# Nanobody side chains at a mixed polar and nonpolar site on HED60_04115

A surface that mixes charged side chains, exposed backbone and nonpolar patches poses a chemical problem: a binder must cover it while replacing the hydrogen bonds that water supplies. The target here is the UPF0235 protein HED60_04115 from Planctomycetota, possibly a single domain of it, and the binder is a nanobody. All structures are predicted, and every binding outcome is computed from them rather than measured.

Target sequence: MDVKVVPGGSRDQIVGRLGEALKIKVSAPPEGGKANAAVCALLAKTLGVAKRDVQIVAGHSQPNKQVAIRGADSGKIQELLSP

Starting nanobody: QVQLQESGGGLVMTGGSLRLSCAVSGRTSSLSAVAWFRQAPGKEREFVSGMILSLGLKYSADSVKDRFTISRDKTKNTVYLQMNSLKPEDTAVYYCAAALPRHQLDFDEPGDFDYWGQGTQVTVSS

Numbering is sequential along each chain and follows no antibody scheme. Initially, the binder's CDR3 loop runs along the target strand from Gln13 to Arg17 and reaches target Arg11 and Lys25, while CDR2 touches both the strand and the helices. Each step modifies the running best.

## The basic patch and the strand edge

Step 1. Given D106E, the binder is predicted to bind far worse. Binder Asp106 forms salt bridges with target Arg11 and Lys25, whereas the glutamate variant has no reliable docked structure. Charge is conserved, so the extra methylene may misplace the carboxylate.

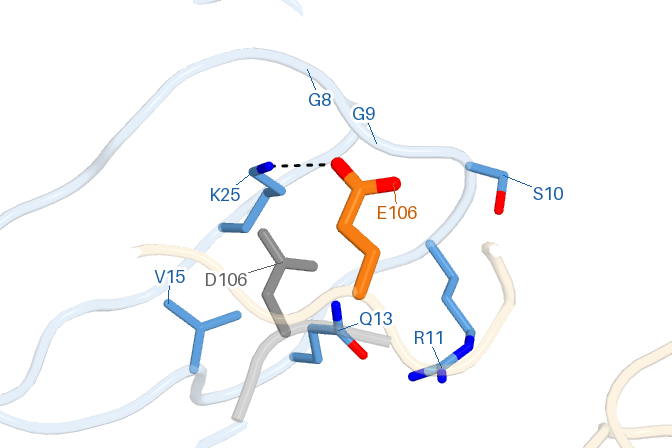
D106E near target Arg11 and Lys25, with the old side chain gray, the new one orange and target residues blue. In every panel, a dashed line is a polar contact in that particular model; a bond that most other predictions lack is treated as absent in the text.

Step 2. With Y59L+R102F+F107Y in place, predicted binding is much weaker. Binder Tyr59 hydrogen-bonds to the backbone of target Ile14, which a leucine side chain cannot do. Binder Phe107 lies against target Gln13, and binder Arg102 only grazes target Pro83. The variant cannot be placed with confidence, and no single change can be blamed.

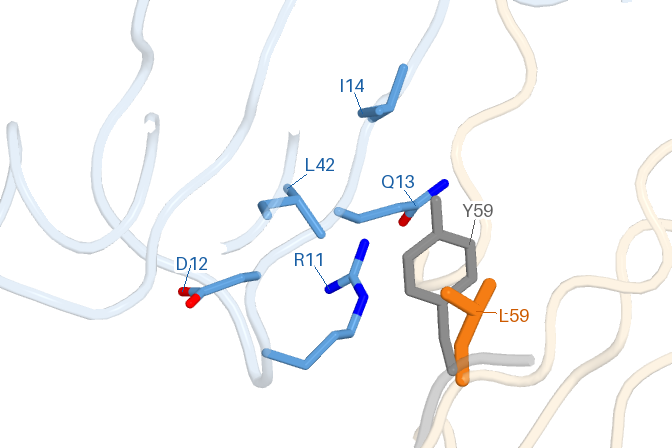
Y59L, laid onto the earlier design's pose, near target Asp12, Gln13 and Ile14.

Step 3. The expected effect of I52K+L55M+G111S on affinity is beneficial. Binder Ile52 has no steady contact, but lysine there donates hydrogen bonds to the backbone of target Ile14 and Val15. Binder Met55 keeps leucine's contacts with target Glu79 and Leu80 and adds Lys76, while position 111 stays off the target. Either long, flexible side chain could contribute. All three changes are carried forward.

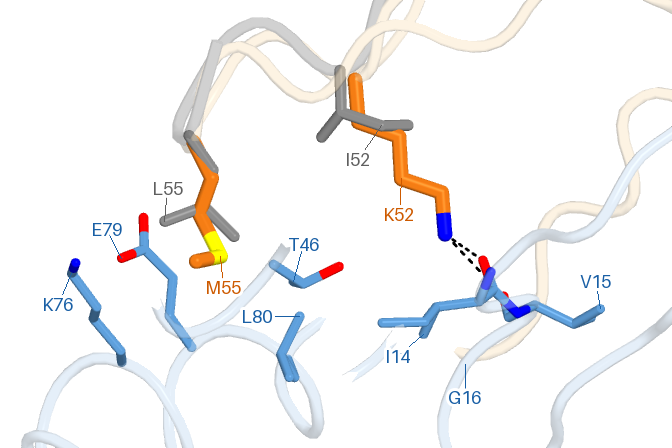
L55M and I52K with target Ile14, Val15, Lys76, Glu79 and Leu80.

## CDR3 along the strand

Step 4. The R102S+L105Y variant is predicted to bind far less tightly than the running best. Binder Leu105 pairs backbone to backbone with target Val15, and binder Arg102 is peripheral. A bulky ring might disturb that pairing, but there is no dependable model of the variant to check.

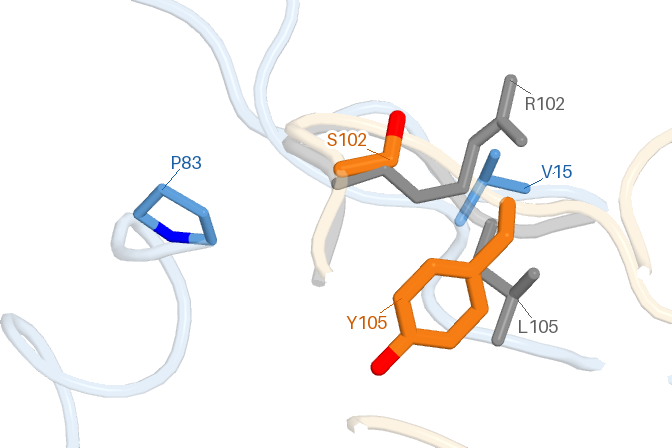
L105Y and R102S with target Val15 and Pro83.

Step 5. If the binder receives D106S+D108E, it is expected to bind much worse. Both binder aspartates form salt bridges with target Lys25, and Asp108 also hydrogen-bonds to target Ser10. One charge is removed and the other extended, plausibly disrupting this network, and no confident complex emerges.

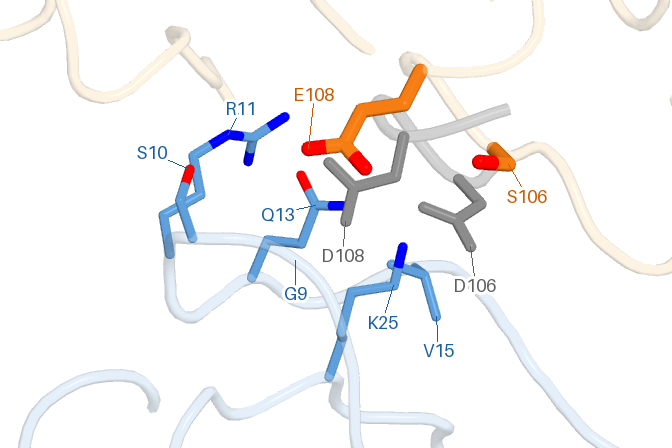
D108E and D106S near target Ser10, Gln13 and Lys25.

Step 6. With L105I+D108N, modelled binding falls sharply. Binder Ile105 keeps the backbone pairing with target Val15. Binder Asn108 retains a hydrogen bond to target Ser10 but loses the bond to its backbone and the salt bridge to Lys25; binder Asp62 also loses its contacts. The missing charge is a plausible cause, though it is not isolated.

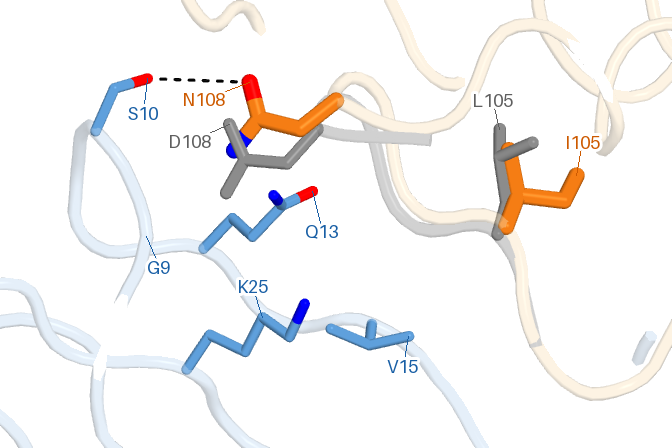
D108N and L105I with target Ser10, Val15 and Lys25.

Step 7. The predicted effect of H103Y on affinity is favorable. Like histidine, binder Tyr103 pairs with the backbone of target Arg17 and touches Pro83, but it also lies against Arg17 and Ser82. The larger ring probably covers more of the surface between the strand and the target's C terminus. This change is kept.

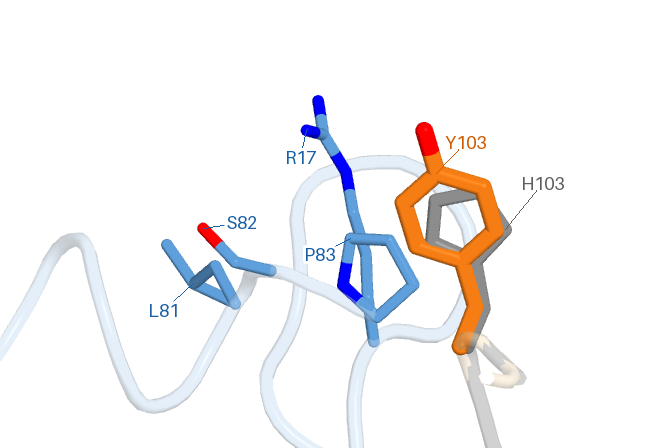
H103Y with target Arg17, Ser82 and Pro83.

Step 8. Taken alone, Q104V is expected to bind less tightly than the running best. Valine preserves binder Gln104's contact with target Val15 but cannot reproduce its side-chain hydrogen bond to the backbone of target Arg17. That polar partner appears to matter.

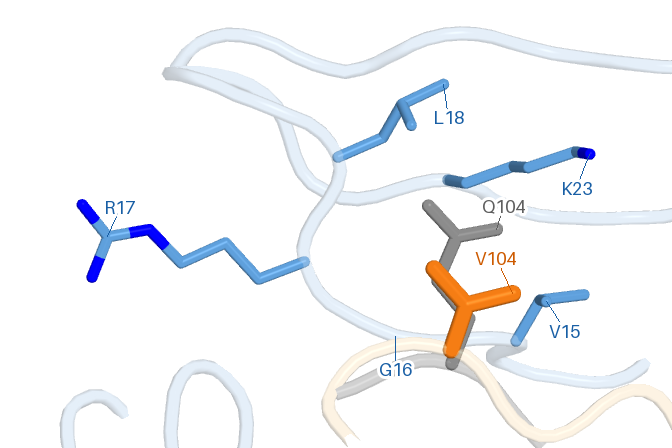
Q104V with target Val15, Gly16 and Arg17.

## The helices and neighboring loops

Step 9. Given P101V, the binder is predicted to bind worse. Either residue touches target Pro83, so direct contact does not explain the result. Proline may restrain the loop; the variant also loses the hydrogen bond from binder Ser54 to target Glu79.

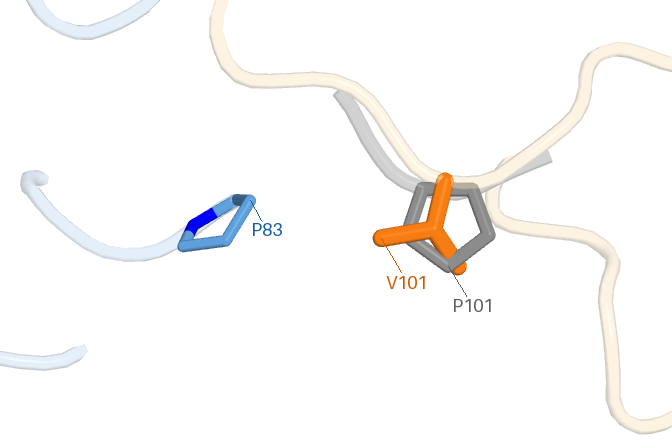
P101V beside target Pro83.

Step 10. With M55I+Q104L in place, computed binding weakens. Binder Ile55 keeps only target Glu79, giving up Lys76 and Leu80. Binder Leu104 touches more of the target, from Val15 to Leu18 and also Lys23, yet like valine it lacks the hydrogen bond to Arg17. Either loss could outweigh the added packing.

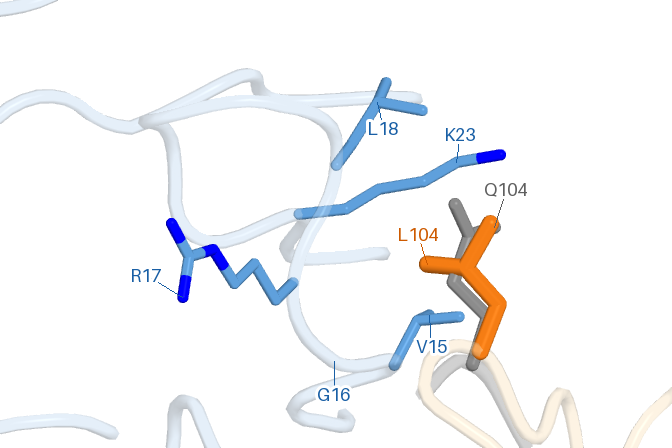
Q104L with target Val15, Arg17, Leu18 and Lys23.

Step 11. For P110L, essentially no effect on affinity is expected. Neither side chain at binder position 110 makes steady contact with the target, which probably explains the tolerance. The running best retains proline.

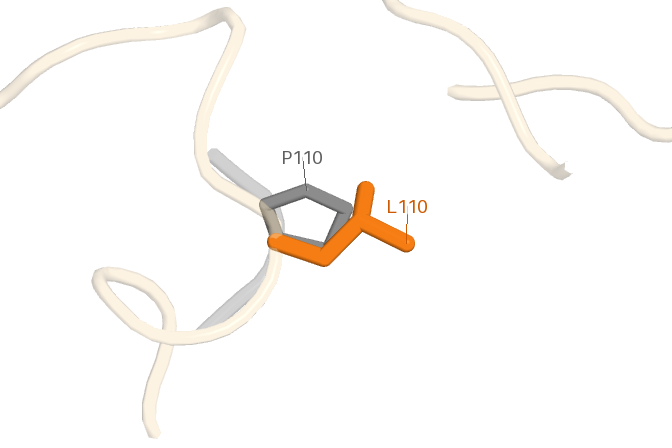
P110L, with no target residue close enough to draw.

Step 12. The S54G+Y103M+F107Y variant is predicted to bind less tightly than the running best. Binder Gly54 cannot form serine's hydrogen bond to target Glu79, and binder Met103 keeps the backbone pairing but no longer reaches target Ser82. Binder Tyr107 meets target Gln13 as phenylalanine does. The first two changes are the likelier causes.

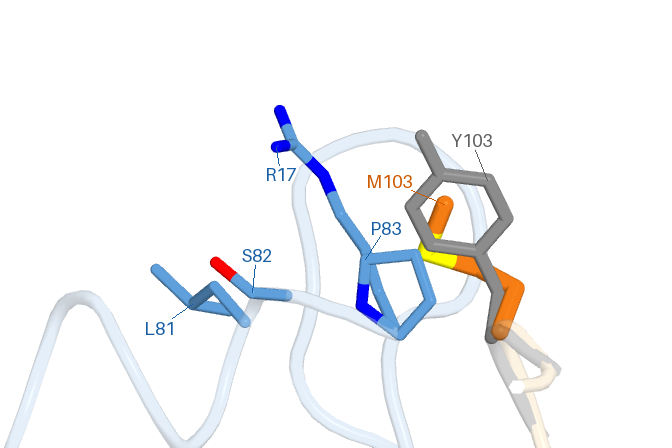
Y103M with target Arg17, Ser82 and Pro83.

## CDR2 between strand and helices

Step 13. If the binder is given Y59W, it is expected to bind far worse. Binder Trp59 retains tyrosine's packing against target Arg11 and Gln13 and adds Ile14, so the contacts do not explain the drop. Together with step 2, this suggests a position sensitive to side-chain shape.

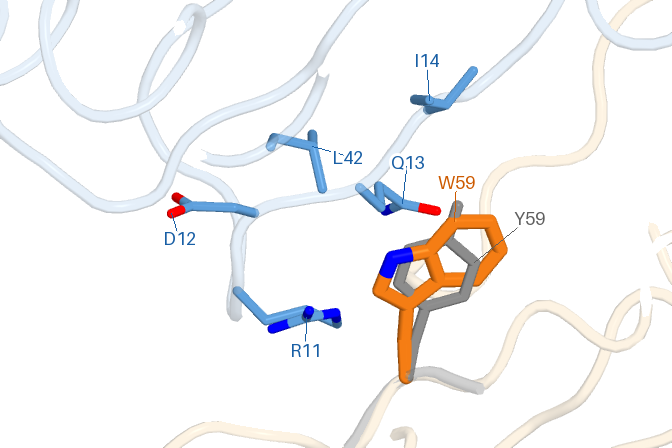
Y59W with target Arg11, Gln13 and Ile14.

Step 14. With M55F+R102N, predicted binding is much poorer. Binder Phe55 keeps methionine's contacts and adds target Thr46. Binder Asn102 remains marginal, while neighboring Pro101 loses contact with target Pro83. A rigid ring may fit the helices poorly, or arginine may support CDR3; the two are not separated.

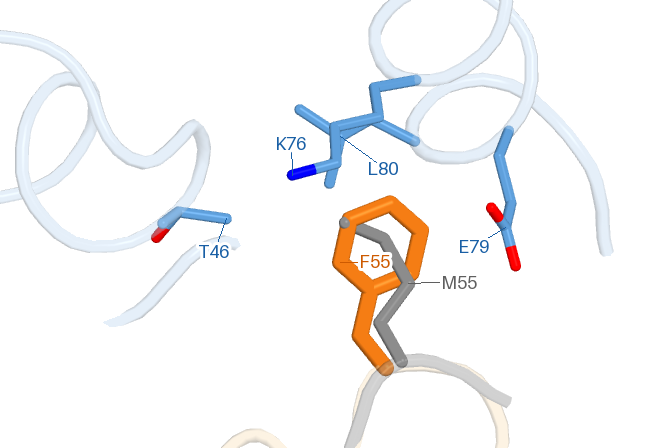
M55F with target Thr46, Lys76, Glu79 and Leu80.

Step 15. The computed effect of L53F+L57I on affinity is beneficial. Binder position 53 has no steady contact before or after, and binder Ile57 rests on target Thr46 as leucine does. Elsewhere, binder Tyr59 regains its hydrogen bond to the backbone of target Ile14, and binder Asp108 gains one to target Gln13. The benefit may therefore be indirect, through loop positioning. Both changes are carried forward.

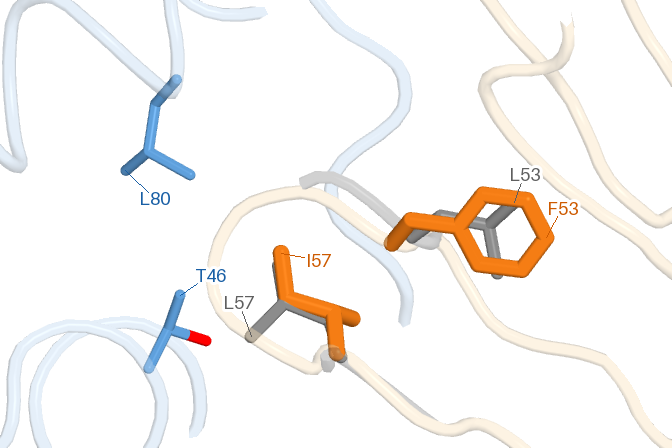
L57I and L53F with target Thr46 and Leu80.

## The region around target Lys25

Step 16. The L105T+D106Y variant is predicted to bind far less tightly than the running best. Binder Thr105 preserves the backbone pairing. Binder Tyr106 touches target Val15 and Lys25 and hydrogen-bonds to Lys23, but forfeits the salt bridge to Lys25 and the bond to Gln13. As in steps 1 and 5, a short acid seems hard to replace, although the threonine may contribute.

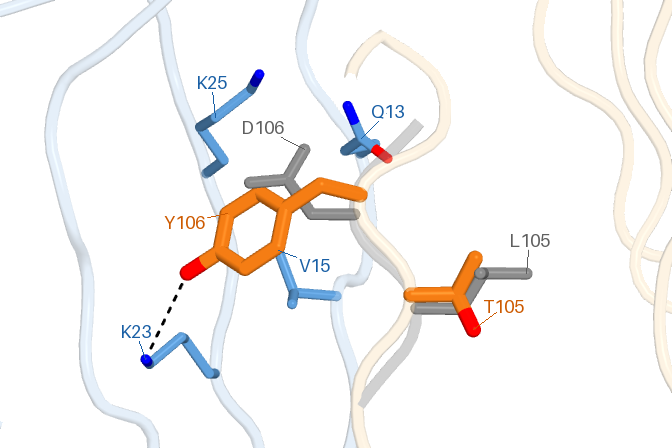
D106Y and L105T with target Gln13, Val15, Lys23 and Lys25.

Step 17. Given S54G+D108T, the binder is expected to bind worse. Binder Gly54 again loses the hydrogen bond to target Glu79. Binder Thr108 only brushes the target, giving up aspartate's bonds to Ser10, Gln13 and Lys25. Either polar loss could account for the decline.

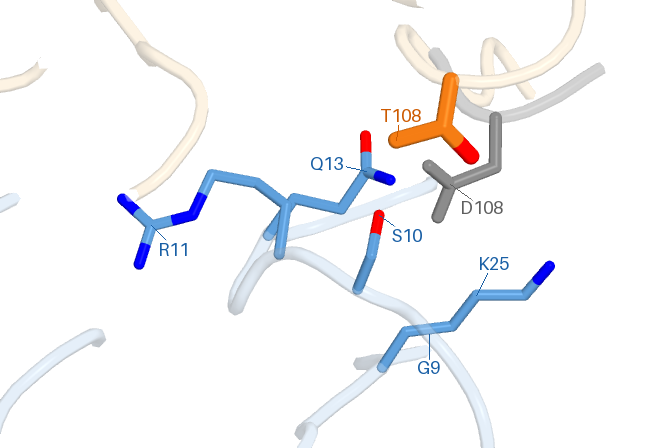
D108T with target Ser10, Gln13 and Lys25.

## The interface as a whole

The overall best is the design from step 15, carrying I52K+L53F+L55M+L57I+H103Y+G111S. It is predicted to bind far better than the start, with a confidently modelled interface.

Final nanobody: QVQLQESGGGLVMTGGSLRLSCAVSGRTSSLSAVAWFRQAPGKEREFVSGMKFSMGIKYSADSVKDRFTISRDKTKNTVYLQMNSLKPEDTAVYYCAAALPRYQLDFDEPSDFDYWGQGTQVTVSS

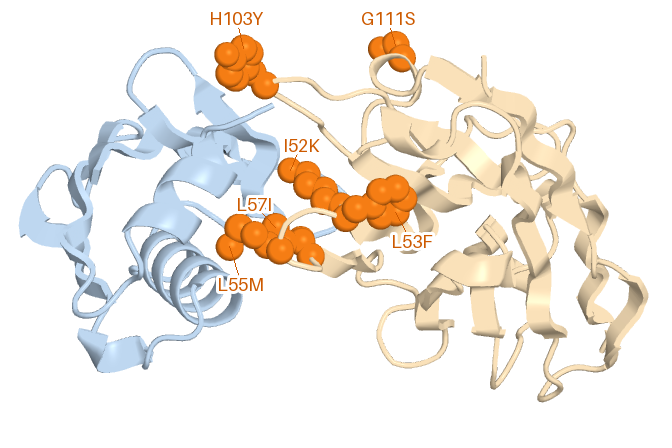
The final complex, with the target pale blue, the binder pale orange and side chains that differ from the start as orange spheres.

The predictions favor short acids at binder positions 106 and 108, facing target Lys25 and the nearby Ser10 and Gln13. Along the target strand, they favor backbone pairing through binder residues 103 and 105, supported by side chains that hydrogen-bond to target backbone: Lys52, Tyr59 and Gln104. Binder Tyr103 supplies a broad ring against target Arg17, Ser82 and Pro83, with binder Pro101 alongside.

At the helices, the favored binder set is flexible Met55, the hydroxyl of Ser54 and aliphatic Ile57, though each is tested only alongside other changes. The same caveat applies to keeping binder Arg102 and Leu105.

The predictions argue against lengthening or neutralizing the two acids, making position 104 nonpolar, or enlarging Tyr59. Extra contact alone is a poor guide at this site, especially when it costs a hydrogen bond or salt bridge.